# Nanobody substitutions against methylated-DNA--protein-cysteine methyltransferase

The target was methylated-DNA--protein-cysteine methyltransferase.

Target sequence: MSTLHYDTFPSPIGALTVAADTTGVRHILFAQNRHDAPGRALWQHGPDAPLVQAAREQLLDYLYGGRRSFDLPLAPAGTPFQLQVWQTLARIPFGETWSYAQLAQAVGRPAASRAVGAANGRNPLPIVLPCHRVIGASGALTGFGGGLPTKQALLQLEGWSPQASARRVAAVVGEDLFAR

Starting nanobody, numbered sequentially along the chain: QVQLVESGGGSVQAGGSLRLSCAASGNTFGLLSMGWFRQGPGKEREGVASIGARSGRLYYTDSVKGRFTISQDNAKNTIYLQMNSLKPEDTAMYFCAGKFLSLDPRNRGEEFRYWGRGTQVTVSS

Predicted structure:
Amino acid sequence: MSTLHYDTFPSPIGALTVAADTTGVRHILFAQNRHDAPGRALWQHGPDAPLVQAAREQLLDYLYGGRRSFDLPLAPAGTPFQLQVWQTLARIPFGETWSYAQLAQAVGRPAASRAVGAANGRNPLPIVLPCHRVIGASGALTGFGGGLPTKQALLQLEGWSPQASARRVAAVVGEDLFAR
Amino acid sequence: QVQLVESGGGSVQAGGSLRLSCAASGNTFGLLSMGWFRQGPGKEREGVASIGARSGRLYYTDSVKGRFTISQDNAKNTIYLQMNSLKPEDTAMYFCAGKFLSLDPRNRGEEFRYWGRGTQVTVSS
């Protein structure tokens, strides 16, 4: 296993930590987190590791309003279902939100909103994989690994509107190799 | 950061069969689908078959339906193309390709960054 390198740095939403190896970014953590990151005690401080540096720079650009999308290799660990949910989060555009039912539909598991919500809450790469963009059907901010104040701050940064999309989201979008 | 390696090409008589393999290595988190393209002599490259990396959904071009079967082994990040009832018209260089996640949803169609070197299939009459 490659050694994870990390840096912890100040941001407009408090201290952020990123951890990466040469394969990709593996963790993004807030100052307080609902779920622990496995093996964090073994991470080595490495603010100049290339993917740590890139992730820090892009996260800060985003938080200060200079960026709306990311260009980072990501390597989260999880079950096949978790990975599918986390991958699907990237489809939610900046400034938009989905309900948990819409996320479940996009994952191809429309009857599994509760399980999708649990996977969303365990996202190891928040912000970059935008779990904060998933909210309750009524607009309620029902939970977030970095706490509800952080979720609200991220949504407000993005100009969040209570006009959440009600449109059906096609399952398995992006898997058709032949689509243009 | 992803490498795709094809194998299984060769020469066969019309009506015969071949099985192609494509193994993906490296960071496959963002892999949405894998599939096969082919380019025959004097022709443009065309899609043949693809499979969703996580969903298993299958897509085929019309000219190969009923003759070709795409499948995958998720534990090995490998896809296969079983080619039966081969015709001389199937003669082509077959390329494995992967469609990968874009972190900008507006650029989804531009994620064909990873291609194999290709494997030749030749079907003689």
């Amino acid at each position: 296993m490659s050694t994870l390198h990390y840096d912890t740095f100040p941001s407009p939403i408090g201290a952020l930590t990123v951890a990466a190896d040469t394969t990709g970014v593996r963790h993004i953590l807030f100052a307080q987190n609902r779920h622990d990151a496995p093996g964090r005690a073994l991470w080595q401080h490495g603010p100049d590791a290339p993917l740590v540096q890139a992730a820090r720079e892009q996260l800060l650009d985003y938080l200060y309003g200079g960026r709306r999308s990311f260009d980072l290799p990501l390597a989260p660990a999880g079950t096949p279902f978790q990975l599918q949910v986390w991958q699907t989060l990237a489809r939610i555009p900046f400034g938009e939100t989905w309900s948990y039912a819409q996320l479940a539909q996009a994952v191809g598991r429309p009857a599994a909103s509760r399980a999708v919500g649990a996977a969303n809450g365990r996202n190891p790469l928040p912000i970059v994989l935008p779990c904060h963009r998933v909210i309750g059907a009524s607009g309620a901010l029902t939970g977030f690994g970095g706490g509800l104040p952080t979720k609200q701050a991220l949504l407000q940064l993005e100009g969040w509107s209570p006009q959440a999309s009600a449109r059906r989201v096609a399952a398995v979008v992006g898997e058709d190799l032949f689509a243009r | 950061q992803v490498q795709l390696v094809e194998s299984g090409g060769g020469s066969v008589q019309a009506g015969g069969s071949l099985r192609l393999s494509c193994a993906a290595s490296g960071n496959t988190f963002g892999l949405l689908s894998m599939g096969w393209f082919r380019q025959g002599p004097g022709k443009e490259r065309e899609g043949v078959a693809s499979i969703g990396a996580r969903s298993g959904r299958l897509y085929y071009t019309d000219s190969v339906k009923g003759r070709f079967t795409i499948s995958q082994d998720n534990a090995k990040n490998t896809i296969y193309l079983q080619m039966n009832s081969l015709k001389p018209e199937d003669t082509a260089m077959y390329f494995c390709a992967g469609k990968f996640l874009s972190l900008d949803p507006r650029n989804r169609g531009e994620e064909f960054r990873y291609w194999g070197r290709g494997t030749q299939v030749t079907v003689s009459s």

All structures and binding effects described here were computational predictions, not measurements.

## N27I + F29S + R108Q + F112Q

In the binder's CDR1, Asn27 hydrogen-bonded to the backbone of target Thr23 and Leu74, while Phe29 packed against target Leu74, Pro76, Leu83, Trp86, Gln87 and Leu129. In CDR3, Arg108 had no consistent contact and Phe112 lay against target Leu177.

Together, the four substitutions were predicted to impair binding severely, and no reliable pose emerged. Losing the Phe29 ring was a plausible cause, although its effect was not isolated.

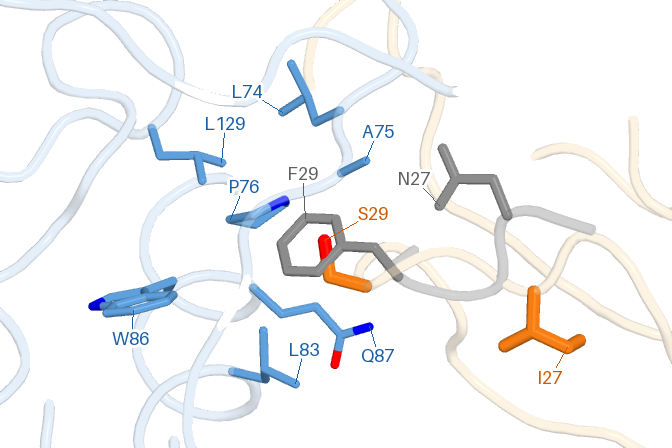
F29S and N27I overlaid on the parent pose near target Leu74, Leu83 and Trp86, with old side chains in gray, new ones in orange and target residues in blue. In every panel, a dashed line is a polar contact in that particular model; the text counts only contacts that most of the models share.

## F29E

This variant changed only binder Phe29, whose ring occupied the largely nonpolar pocket around target Leu74, Trp86 and Leu129. Glutamate was predicted to impair binding greatly and left the complex without a well-defined pose. It probably sacrificed aromatic packing while introducing a charge that is costly to bury.

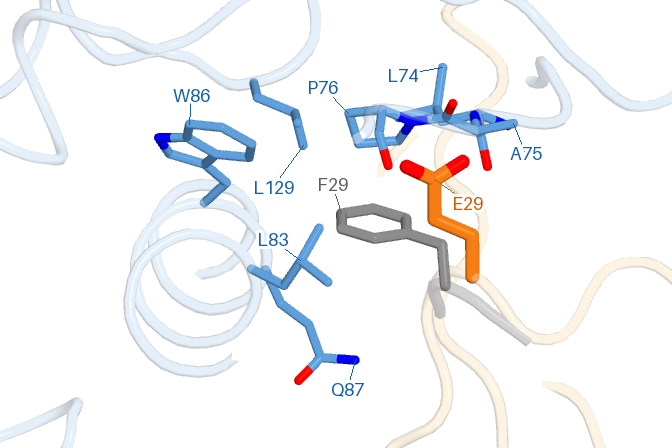
F29E overlaid on the parent pose among target Leu74, Pro76, Leu83, Trp86 and Leu129.

## L101H

Binder Leu101, in CDR3, rested against target Ala90. Replacing it with histidine was predicted to impair binding sharply. No dependable pose was obtained, suggesting that a flat, polar ring suited this helical surface less well than an aliphatic side chain.

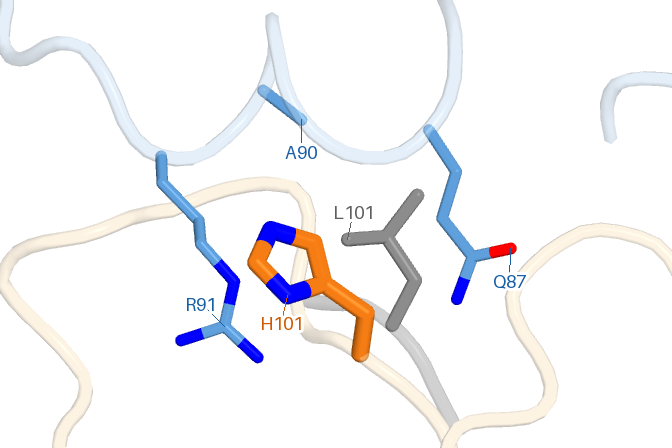
L101H beside target Gln87, Ala90 and Arg91.

## S55K

Lysine replaced binder Ser55, a CDR2 residue that hydrogen-bonded to target Glu175. The predicted result was a large impairment of binding, with no credible pose. Although lysine can pair with glutamate, it may have been too long to reproduce the close hydroxyl contact.

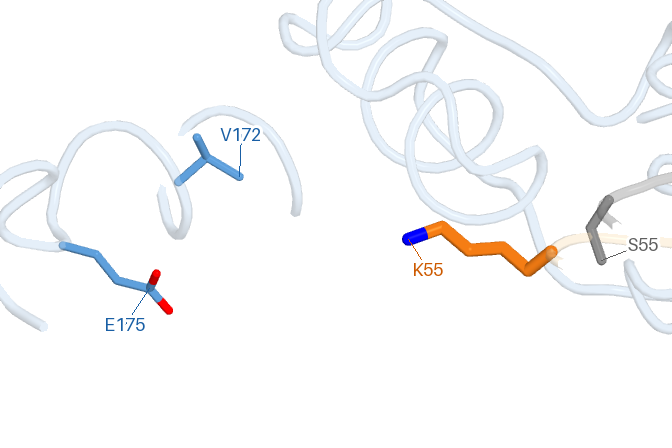
S55K near target Val172 and Glu175.

## G35Y

Binder Gly35, at the end of CDR1, only grazed target Leu177. Tyrosine here was predicted to impair binding strongly, and the binder could not be placed reliably. The ring probably took up space needed by the target's C-terminal tail or by neighboring binder residues.

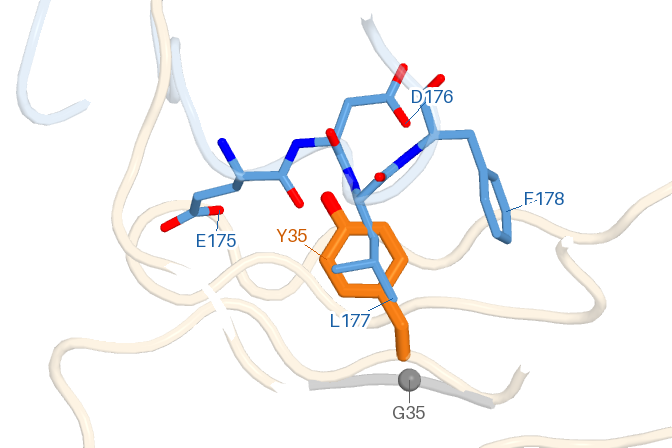
G35Y overlaid on the parent pose beside target Glu175, Asp176, Leu177 and Phe178.

## Y59H

In CDR2, binder Tyr59 packed against target Asp176 and Phe178. With histidine in its place, binding was predicted to be greatly impaired, and no clear pose resulted. The smaller, more polar ring likely offered too little surface to target Phe178.

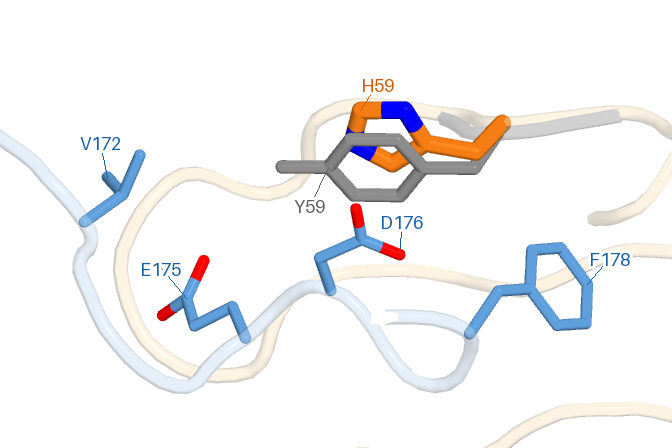
Y59H overlaid on the parent pose near target Asp176 and Phe178.

## G30S + R54N + Y59W + F112Y

Binder Gly30, in CDR1, made marginal contact with target Gln87, and Arg54, in CDR2, packed against target Leu83 and Gln84. Binder Tyr59 and Phe112 contacted the target's tail, the former at Asp176 and Phe178 and the latter at Leu177.

This combination was predicted to improve binding substantially and became the parent sequence. The pose shifted. Binder Asn54 retained the arginine's packing partners and added a hydrogen bond to target Gln87, while Trp59 lay against target Phe178. Binder Tyr112 brushed target residues 177–180, and Ser30 had no persistent contact. Packing was lost between binder Asn27 and target Thr23, and between binder Ser50 and Lys99 and target Leu177. The new hydrogen bond and larger ring may have helped, but neither could be credited separately.

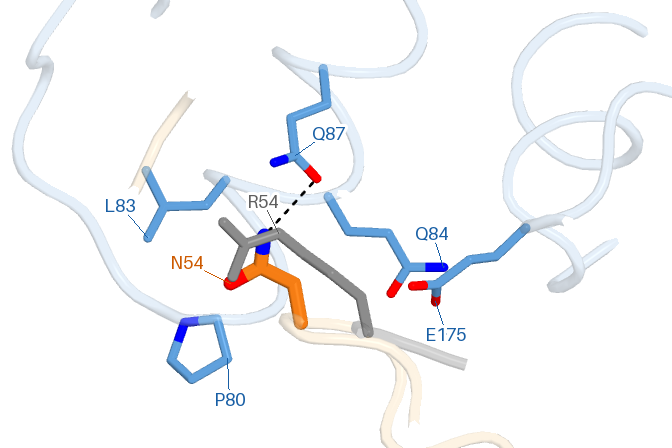
R54N beside target Pro80, Leu83, Gln84 and Gln87.

## S50W

In the new parent sequence, binder Ser50 of CDR2 made only slight contact with target Leu177. Tryptophan was predicted to impair binding markedly and yielded no trustworthy pose. As at binder position 35, a bulky ring probably crowded the space occupied by the target's tail.

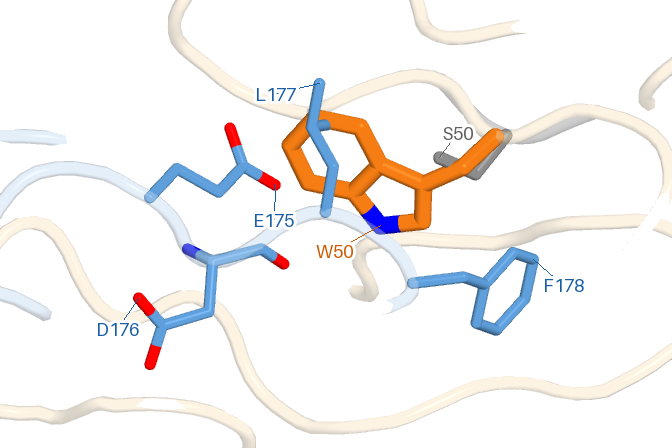
S50W overlaid on the parent pose beside target Glu175, Asp176, Leu177 and Phe178.

## N27D

Binder Asn27, hydrogen-bonded to the backbone of target Thr23 and Leu74, was exchanged for the similarly shaped aspartate. A large impairment of binding was predicted.

The pose moved, and Asp27 had no stable target contact. Binder Asn54 also lost its packing with target Leu83 and Gln84, as did binder Pro105 with target Arg91. Aspartate lacks the amide's hydrogen-bond donor, which likely explained the release from the target backbone.

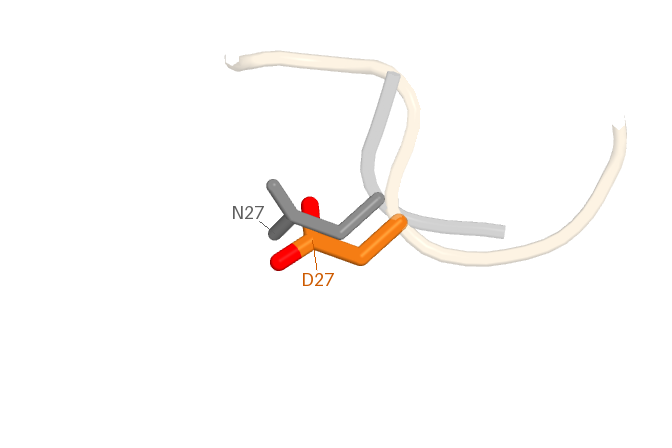
N27D with the parent binder overlaid on the new pose, and no target residue close enough to be drawn.

## R108P

Binder Arg108, in CDR3, now lightly touched target Arg91 and Val173. Proline was predicted to improve binding, and this variant became the parent sequence.

Pro108 had no regular target contact itself, but binder Arg106 gained a hydrogen bond to the backbone of target Phe94 and a salt bridge with target Glu96. Proline restricts backbone rotation and may have held CDR3 in a shape that presented Arg106 to these partners.

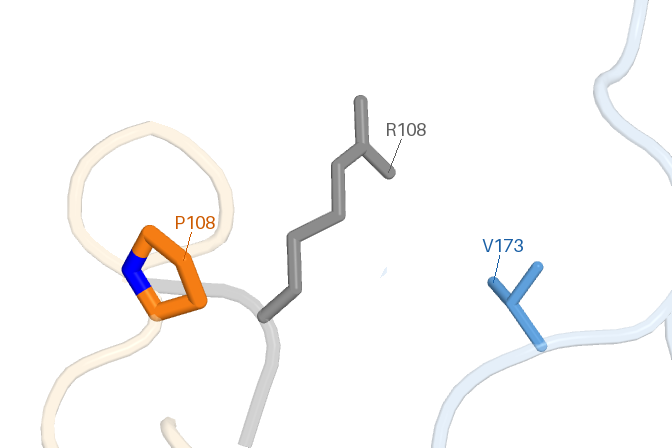
R108P near target Val173.

## L101S

Binder Leu101, which in this parent packed against target Gln87, was shortened to serine. The substitution was predicted to impair binding severely, leaving no reliable pose. Taken with the histidine result, this suggested a need for nonpolar bulk against the target helix.

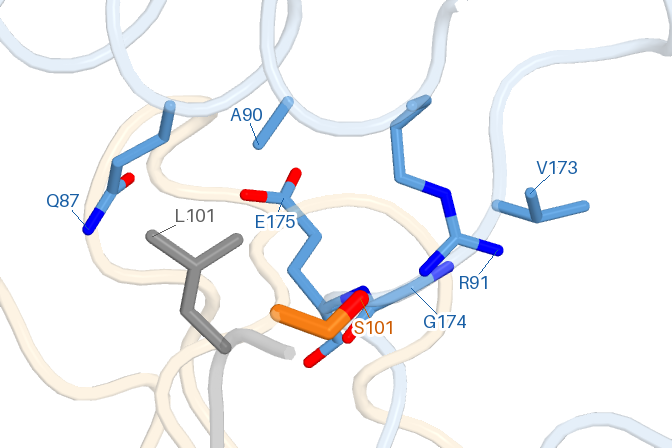
L101S overlaid on the parent pose near target Gln87, Ala90 and Arg91.

## N54R + L58T + W59Y + E111P

Two substitutions restored starting residues, replacing binder Asn54, which packed on target Gln84 and hydrogen-bonded to Gln87, and binder Trp59, which contacted target Phe178. Binder Leu58 in CDR2 and Glu111 in CDR3 had no consistent contacts.

The set was predicted to impair binding greatly. Binder Arg54 packed against target Leu83, Gln84 and Gln87 without the hydrogen bond, and Tyr59 contacted target Asp176 and Phe178. Thr58 and Pro111 did not engage the target, and binder Arg106 lost its bond to target Phe94. The missing hydrogen bonds may have contributed, but no single substitution could be blamed.

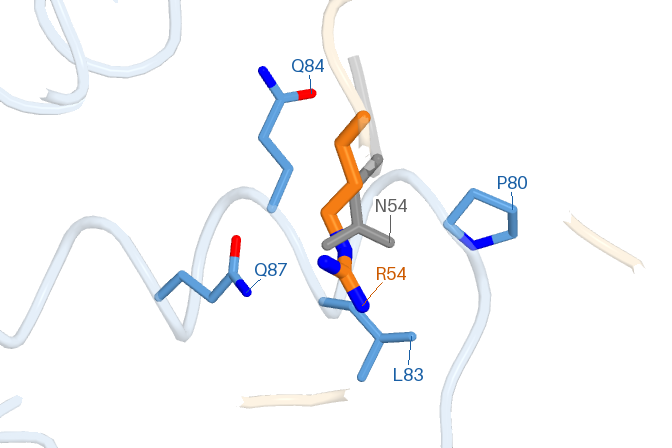
N54R beside target Pro80, Leu83, Gln84 and Gln87.

## E111P

Here binder Glu111, which had no stable target contact, was the only residue replaced. Binding was predicted to improve, and the variant was adopted as the parent sequence.

Pro111 also stayed clear of the target, so contacts did not explain the gain; a stiffer CDR3 was one possibility. The preceding variant's loss therefore probably arose from one or more of its CDR2 substitutions.

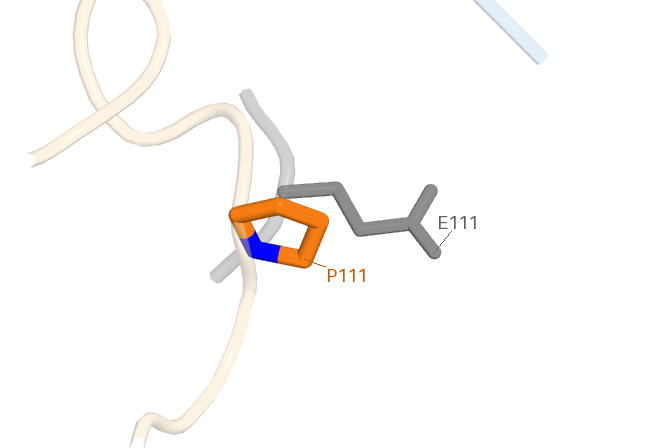
E111P, with no target residue close enough to be drawn.

## L103I

In CDR3, binder Leu103 packed against target Phe70 and Leu74. Its isomer isoleucine was predicted to impair binding by a wide margin.

Ile103 kept only the Leu74 contact, and binder Arg106 lost its interactions with target Pro93, Phe94 and Glu96. New packing of binder Phe37 and Ser50 against target Phe178, and of binder Asn54 against target Pro80, did not compensate. Branching closer to the backbone may have shortened the side chain's reach and disturbed the loop.

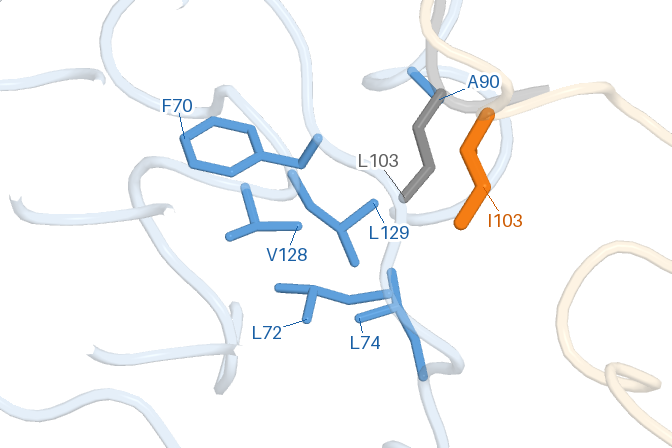
L103I among target Phe70, Leu72, Leu74, Val128 and Leu129.

## F29K

Lysine replaced binder Phe29, which still filled the pocket around target Leu74, Trp86 and Leu129. It was predicted to impair binding strongly, and no well-defined pose was found. Both charges had now fared poorly here, consistent with a requirement for hydrophobic packing.

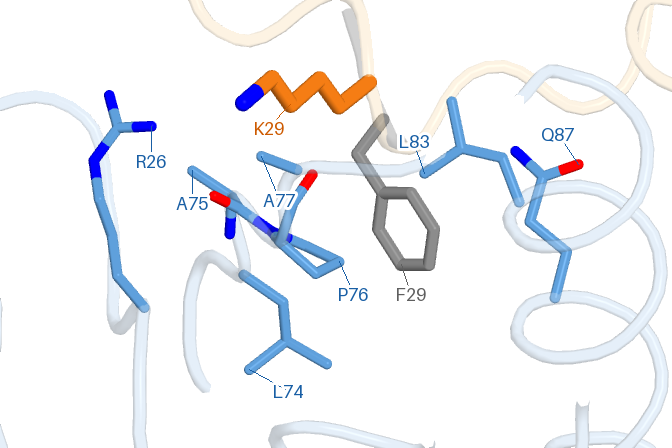
F29K overlaid on the parent pose near target Leu74, Pro76, Leu83 and Gln87.

## N27I + R57N + K99S + D104N

Binder Asn27 bonded to the backbone of target Thr23 and Leu74. Arg57, in CDR2, hydrogen-bonded to the backbone of target Val107 and Gly108 and formed a salt bridge with target Glu175. In CDR3, Lys99 bonded to the backbone of target Asp176, and Asp104 rested against target Ser69.

The prediction was a severe impairment of binding, without a dependable pose. Removing several polar anchors at once was the likely reason, although their individual importance remained unresolved.

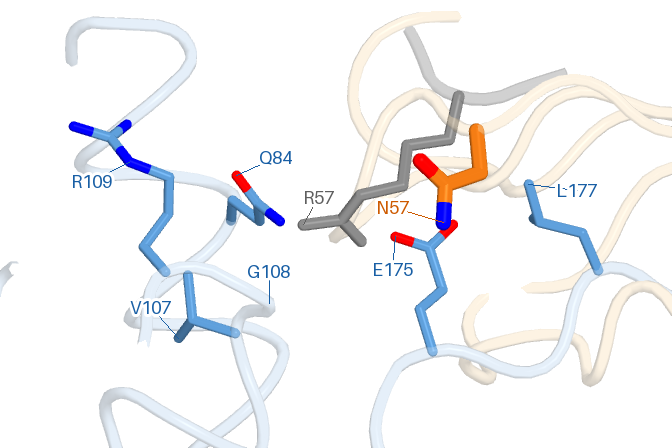
R57N overlaid on the parent pose near target Val107, Gly108, Arg109 and Glu175.

## N27S + G52A + L58P + W59R

This variant altered binder Asn27, with its bonds to the target backbone, and three CDR2 residues. Gly52 skimmed target Glu175 and Leu177, Leu58 skimmed target Leu177, and Trp59 packed against target Phe178 and Ala179.

These substitutions were predicted to impair binding greatly, and no credible pose remained. Loss of the amide or the aromatic ring, or distortion of CDR2 by proline, could each have contributed.

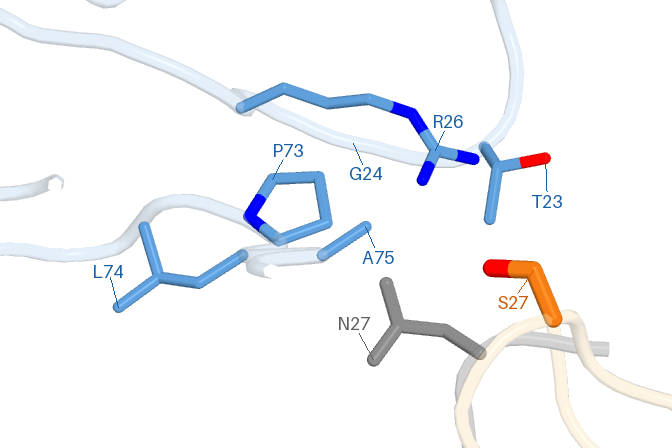
N27S overlaid on the parent pose near target Thr23, Gly24, Pro73 and Leu74.

## Final design and target preferences

The best design carried G30S + R54N + Y59W + R108P + E111P + F112Y. It had a confidently modelled interface and was predicted to bind far better than the starting nanobody.

Final sequence: QVQLVESGGGSVQAGGSLRLSCAASGNTFSLLSMGWFRQGPGKEREGVASIGANSGRLWYTDSVKGRFTISQDNAKNTIYLQMNSLKPEDTAMYFCAGKFLSLDPRNPGEPYRYWGRGTQVTVSS

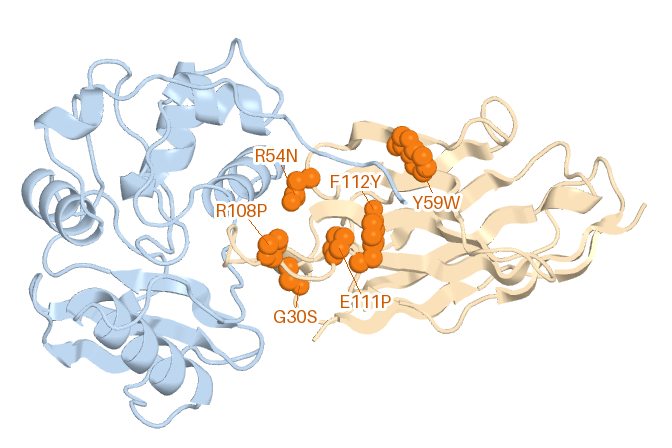
The final complex, with the target in pale blue, the binder in pale orange and side chains that differ from the start as orange spheres.

The predictions favored phenylalanine at binder position 29, in the target's Leu74–Trp86–Leu129 pocket, and an asparagine amide at 27 for the nearby target backbone. Leucine was preferred at binder 101, against the target's Gln87 helix, and at 103, against target Phe70 and Leu74. Along the target's tail, they favored small residues at binder 35 and 50, serine at 55 for target Glu175, and a large aromatic ring at 59 for target Phe178.

Binder Asn54, Arg57, Lys99 and Arg106 supplied further polar contacts to target Gln87, Glu175, Asp176 and Glu96, respectively, although none was tested alone. Prolines at binder 108 and 111 each improved predicted binding without steady target contact. The predictions argued against charge at binder 29, aspartate at 27, polar residues at 101, isoleucine at 103, histidine at 59, and added bulk at 35, 50 or 55.